Substitutions in an antibody Fv modelled against an archaeal ASCH domain-containing protein

The starting design was an antibody Fv whose heavy- and light-chain loops both rested on the target, an ASCH domain-containing protein from Archaea. Nothing here was measured experimentally; all structures and effects on binding were computational predictions.

Target sequence: MERINFDSEFVERIINGEKITTVRRGIKSYPVGRIVELTANGERFALAKVKKVVVKRVRELTDEDAIRDGFKSREELISALKRIYGDIRDDEFVTVVHFEVVK

Starting design: VH: QVQLVQSGAEVKKPGASVKVSCKASGYTNDPLRSNWVRQAPGQGLEWMGWIRPIWGSTNYAQKVQGRVTMTADTSTSTAYMDLRSLRSDDTAVYYCARKRTRGSGKYSRGMAVWGQGTTVTVSS VL: DIVMTQTPLSLSVTPGQPASISCKSSQSLTFFLLYTLLYWYLQKPGQPPQLLIYEVSNRFSGVPDRFSGSGSGTDFTLKISRVEAEDVGIYYCMQLDLVSATFGQGTKVEIK

Binder residues carry the prefix H: or L: for the heavy or light chain, and target residues carry none. Numbering is sequential along each chain and follows no antibody scheme.

In the starting model, CDR-H2 lay against the target's strands, where H:R52 formed a salt bridge with E100, H:S57 hydrogen-bonded to the same glutamate, and H:W55 covered K51, H98 and E100. CDR-H1 met the loop bearing E18 and I20, while CDR-H3 reached the helical residues E12 and N16. The light chain contributed mainly nonpolar and aromatic side chains, spread over that helix and the strand residues E43, F45, A46 and K103. Each mutant was made from, and compared with, the best design up to that point, termed the working design.

(1) H:K99H left predicted binding level with the working design. In CDR-H3, the lysine had lain against N16 and hydrogen-bonded to its backbone. Histidine kept only the hydrogen bond, and another appeared between H:N29 and E64. A different donor therefore seemed adequate here, but the substitution was not retained.

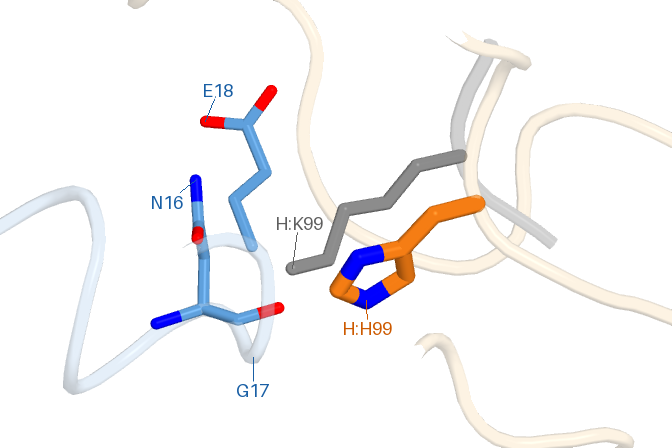
H:K99H beside N16, G17 and E18, with the old side chain in gray, the new one in orange and the target's residues in blue. Throughout, dashed lines are the polar contacts of just the one model drawn; only those that persist from model to model count as bonds in the text.

(2) H:G105A with L:Y35N pointed to a loss of predicted affinity. The CDR-H3 glycine had only grazed E12, whereas the CDR-L1 tyrosine had rested against it. The mutant could not be placed reliably on the target, so its contacts were unknown. Removing the aromatic ring or restricting the glycine's backbone might each have been responsible, and both substitutions were discarded.

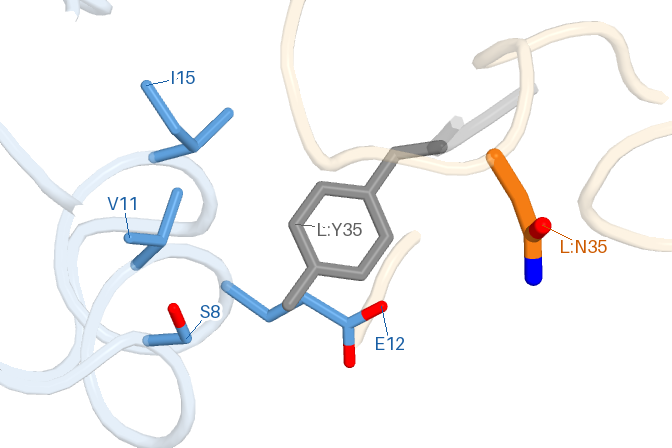
L:Y35N with target residues S8, V11, E12 and I15.

(3) With H:S57G, computed affinity for the target worsened. The serine hydroxyl in CDR-H2 had hydrogen-bonded to E100, which glycine, lacking a side chain, could not reproduce. No dependable model of the complex emerged, so the missing bond and a more flexible loop remained only plausible explanations. Serine was kept.

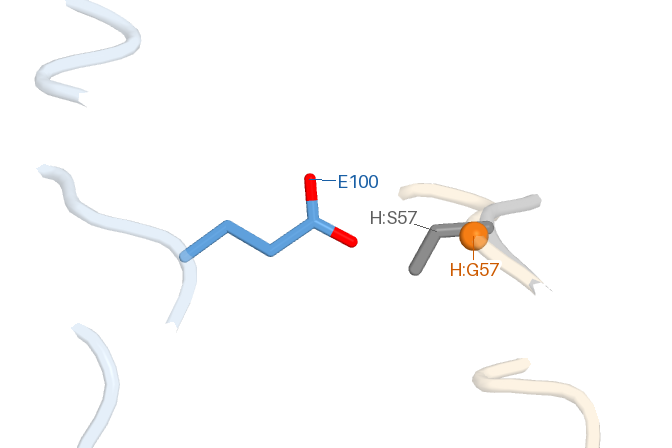
H:S57G near E100, with the mutant laid onto the earlier design's pose.

(4) The H:L32S mutant was predicted to bind about as well as the working design. The CDR-H1 leucine had leaned on E18, while the smaller serine merely brushed G17. H:K99 came to lie against E18 and gave up its hydrogen bond to the N16 backbone, perhaps compensating for the absent leucine. The working design was unchanged.

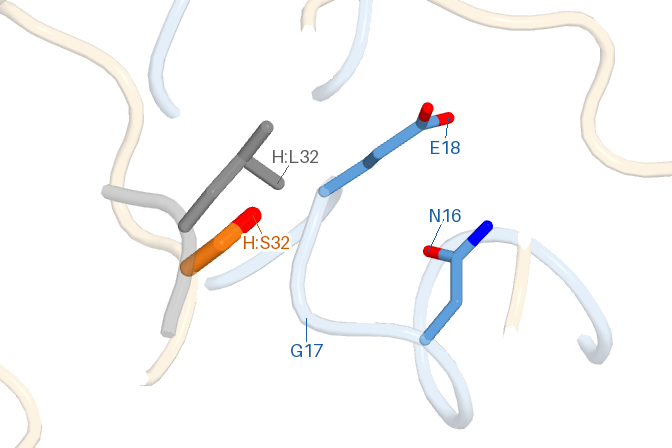
H:L32S with target residues N16, G17 and E18.

(5) H:P31I strengthened the modelled engagement of the target. Proline at this CDR-H1 position had contacted I20 alone, but isoleucine also reached I67 and R68 on a neighbouring helix. Its branched hydrocarbon side chain probably suited the surface offered by the target's isoleucines and the aliphatic stem of the arginine. In addition, H:R33 gained a hydrogen bond to the V101 backbone and L:F31 met I15. This mutant became the working design.

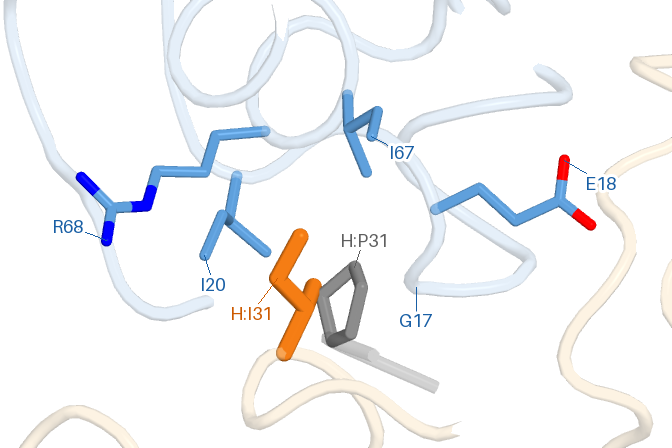
H:P31I among G17, E18, I20, I67 and R68.

(6) Under L:L37F, the interface was expected to become stronger. Both residues at this CDR-L1 position contacted I15, but the broader phenylalanine ring may have covered that nonpolar side chain more fully. H:R109 also settled against I15 and hydrogen-bonded to its backbone, and L:E55 no longer lay close to the like-charged E12. The substitution was carried forward.

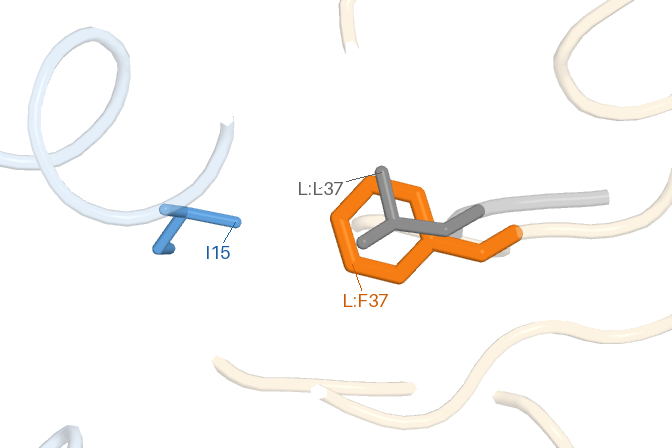
L:L37F beside I15.

(7) H:L32R lowered predicted binding. Leucine by now only skirted G17, whereas arginine formed a salt bridge with E18, and H:D30 gained another with R68. However, H:R33 lost both its salt bridge with E100 and its hydrogen bond to the V101 backbone, and H:R52 lay less closely against E100. The new charge pairs apparently came at the expense of the hold on that strand, and leucine was kept.

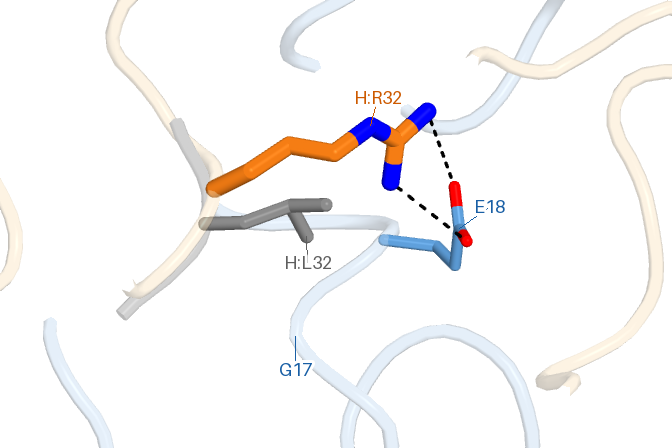
H:L32R with target residues G17 and E18.

(8) H:S57G, made this time in the updated working design, signalled a large loss of predicted affinity. The hydroxyl that bonded to E100 was again removed, and again the complex could not be modelled with confidence. A decline in both backgrounds suggested a real dependence on this serine, which was retained.

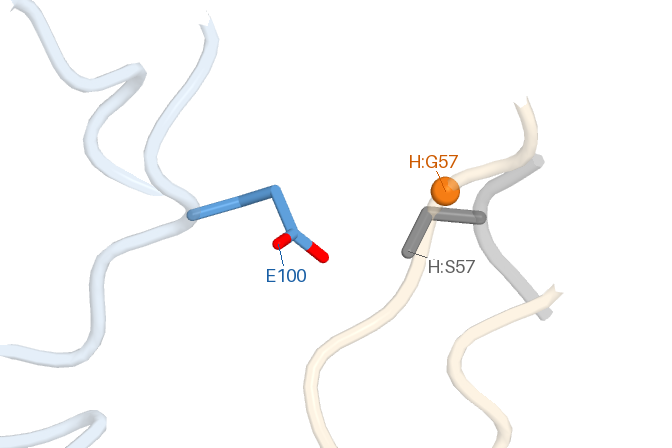
H:S57G and E100, with the mutant superimposed on the earlier design's pose.

(9) With H:I31M and H:I54L together, computed affinity was maintained. The longer methionine added E18 and I67 to the contacts that H:I31 then made with I20 and R68. In CDR-H2, leucine kept R68 but lost I20, while H:D30 formed a salt bridge with R68. This patch seemed to tolerate different nonpolar shapes, although opposing effects could have cancelled. Neither substitution was adopted.

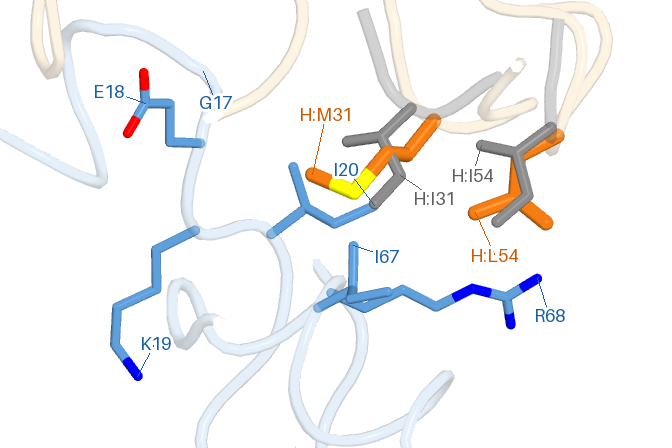
H:I31M and H:I54L with G17, E18, K19, I20, I67 and R68.

(10) The H:R52L mutant was a stronger predicted binder than the working design. Leucine still lay against E100 but could not form the arginine's salt bridge, and H:R33 lost its own bridge to that residue. H:W55 exchanged I20 and F99 for K52, H:D30 paired with R68, and L:F32 reached R44. The contacts did not clearly explain the gain, although exposed salt bridges often contribute little once the cost of shedding water is paid. The mutant became the working design.

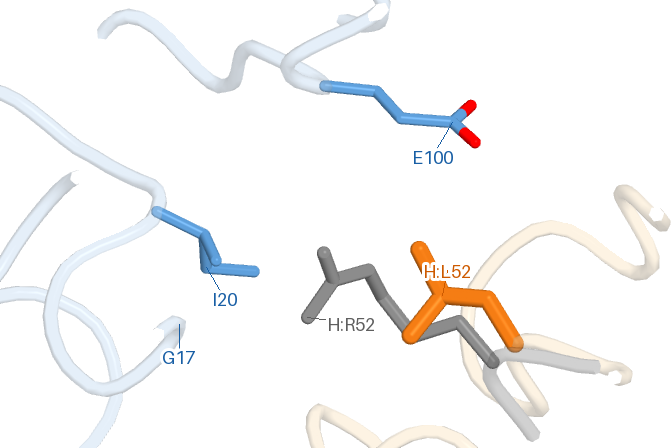
H:R52L with target residues G17, I20 and E100.

(11) After H:S108H, modelled engagement of the target remained essentially unchanged. Histidine, like the serine it replaced in CDR-H3, made only glancing contact with N16, and the sole addition was between L:L98 and A46. The larger ring seemed to find little to rest on, and the substitution was set aside.

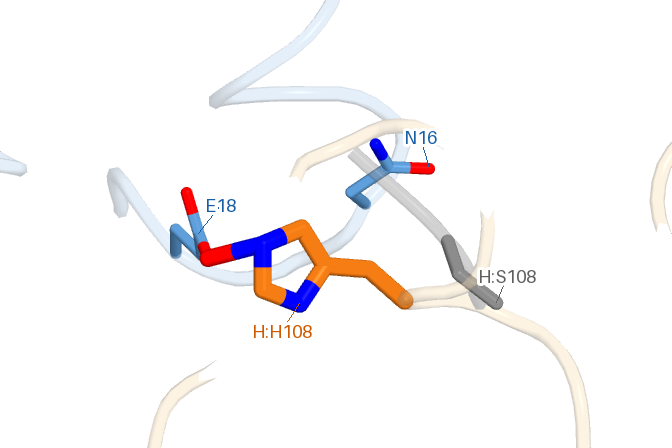
H:S108H near N16 and E18.

(12) Under H:D30S and H:S57P, the interface was expected to become much weaker. These substitutions removed the CDR-H1 carboxylate paired with R68 and the CDR-H2 hydroxyl bonded to E100, and proline may also have distorted its loop. No reliable placement was obtained. The result agreed with the earlier losses at H:S57, but the share due to H:D30S could not be separated. Both were rejected.

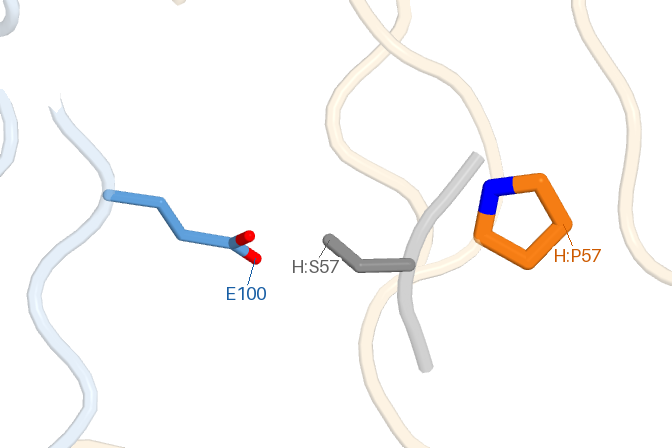
H:S57P beside E100.

(13) H:I54N with L:F32R sharply reduced predicted binding. The isoleucine had rested on I20 and R68, and the CDR-L1 phenylalanine had spanned V11, E43, R44 and F45. The mutant's position on the target was too uncertain to show new contacts. Polar or charged groups were probably poor replacements at these partly nonpolar sites, though neither substitution was tested alone. The pair was discarded.

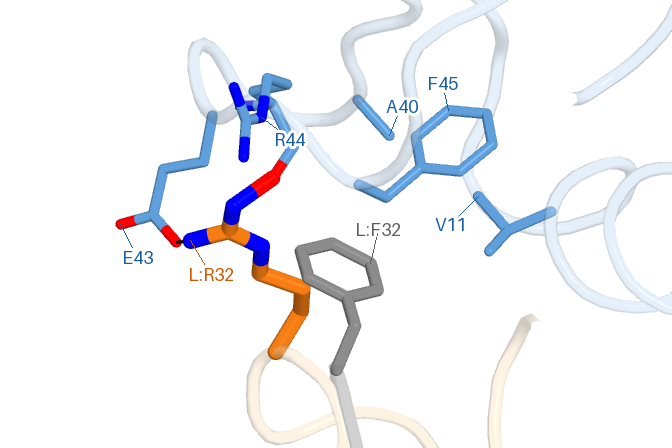
L:F32R among V11, A40, E43, R44 and F45.

(14) L:L98N indicated a loss of computed affinity. The CDR-L3 leucine had bridged I15, V101 and K103, whereas asparagine retained only K103. Its amide was presumably ill suited to the hydrocarbon side chains of I15 and V101. CDR-H3 contacts also shifted, with H:K99 trading a salt bridge with E18 for a hydrogen bond to the N16 backbone. Leucine was retained.

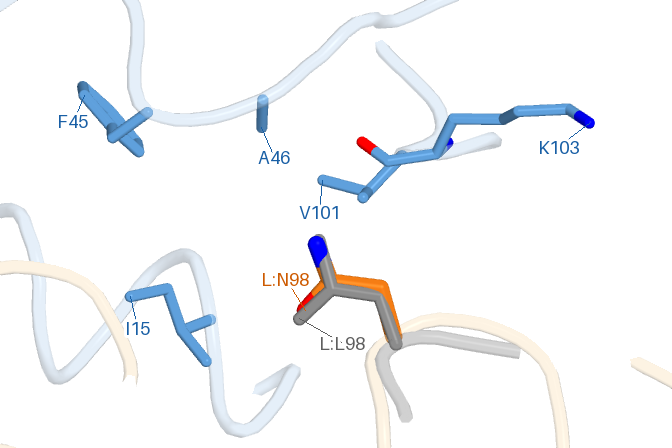
L:L98N with I15, F45, A46, V101 and K103.

(15) With H:L32F and H:S108H combined, predicted affinity improved. Phenylalanine lay against E18, where leucine had only grazed G17, and histidine now rested on E12 and N16. Some contacts were given up, including those of H:I54 with I20 and H:Y107 with E12. Because H:S108H alone had been neutral in the same background, the gain probably required the phenylalanine, acting either by itself or with the histidine. Both substitutions were kept.

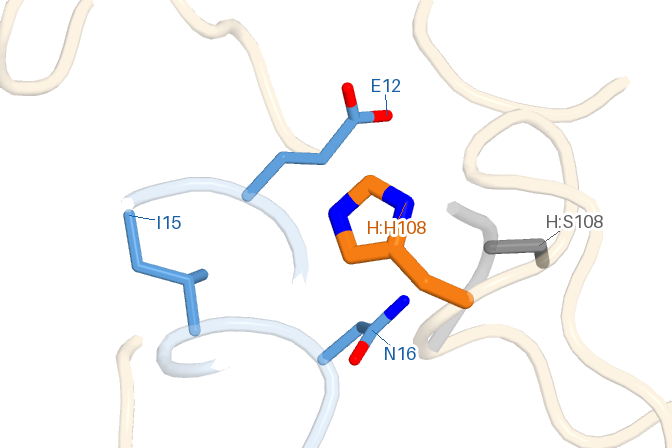
H:S108H with target residues E12, I15 and N16.

This last mutant was the best design overall, carrying H:P31I, H:L32F, H:R52L, H:S108H and L:L37F. It was predicted to bind far better than the starting design, and its interface was modelled with confidence.

Final design: VH: QVQLVQSGAEVKKPGASVKVSCKASGYTNDIFRSNWVRQAPGQGLEWMGWILPIWGSTNYAQKVQGRVTMTADTSTSTAYMDLRSLRSDDTAVYYCARKRTRGSGKYHRGMAVWGQGTTVTVSS VL: DIVMTQTPLSLSVTPGQPASISCKSSQSLTFFLLYTFLYWYLQKPGQPPQLLIYEVSNRFSGVPDRFSGSGSGTDFTLKISRVEAEDVGIYYCMQLDLVSATFGQGTKVEIK

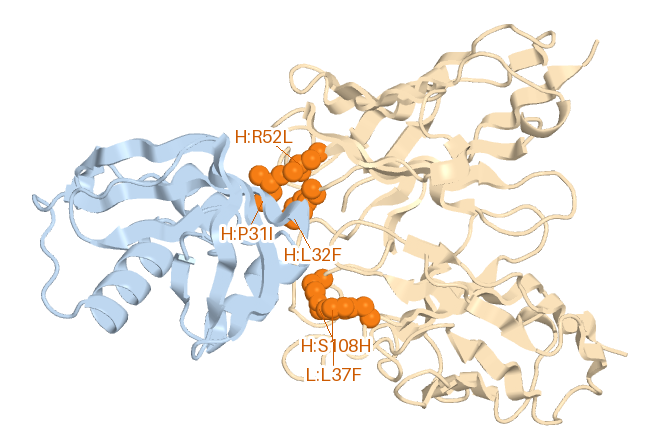
The final complex, with the target in pale blue, the binder in pale orange and the side chains that differ from the start as orange spheres.

Taken together, the predictions favored nonpolar coverage of the target, supported by selected polar contacts. Around I15, they favored phenylalanine at L:37 and leucine at L:98, which also reached V101. At the loop bearing E18 and I20, they favored a sizeable nonpolar residue at H:31 and, alongside histidine at H:108, phenylalanine at H:32. At E100, they favored the hydroxyl of H:S57, with leucine preferred to arginine at H:52. The final interface also rested on H:W55, L:F32, L:Y35, the backbone hydrogen bonds made by H:R33 and H:R109, and the salt bridges of H:D30 with R68 and H:K99 with E18, although these contributions were not isolated.

The predictions argued against removing the serine at H:57 or placing a polar amide at L:98 and, less certainly, against polar replacements for H:I54, L:F32 and L:Y35. They also gave no support to pursuing salt bridges for their own sake, since an arginine introduced opposite E18 lowered predicted binding and one removed from beside E100 raised it.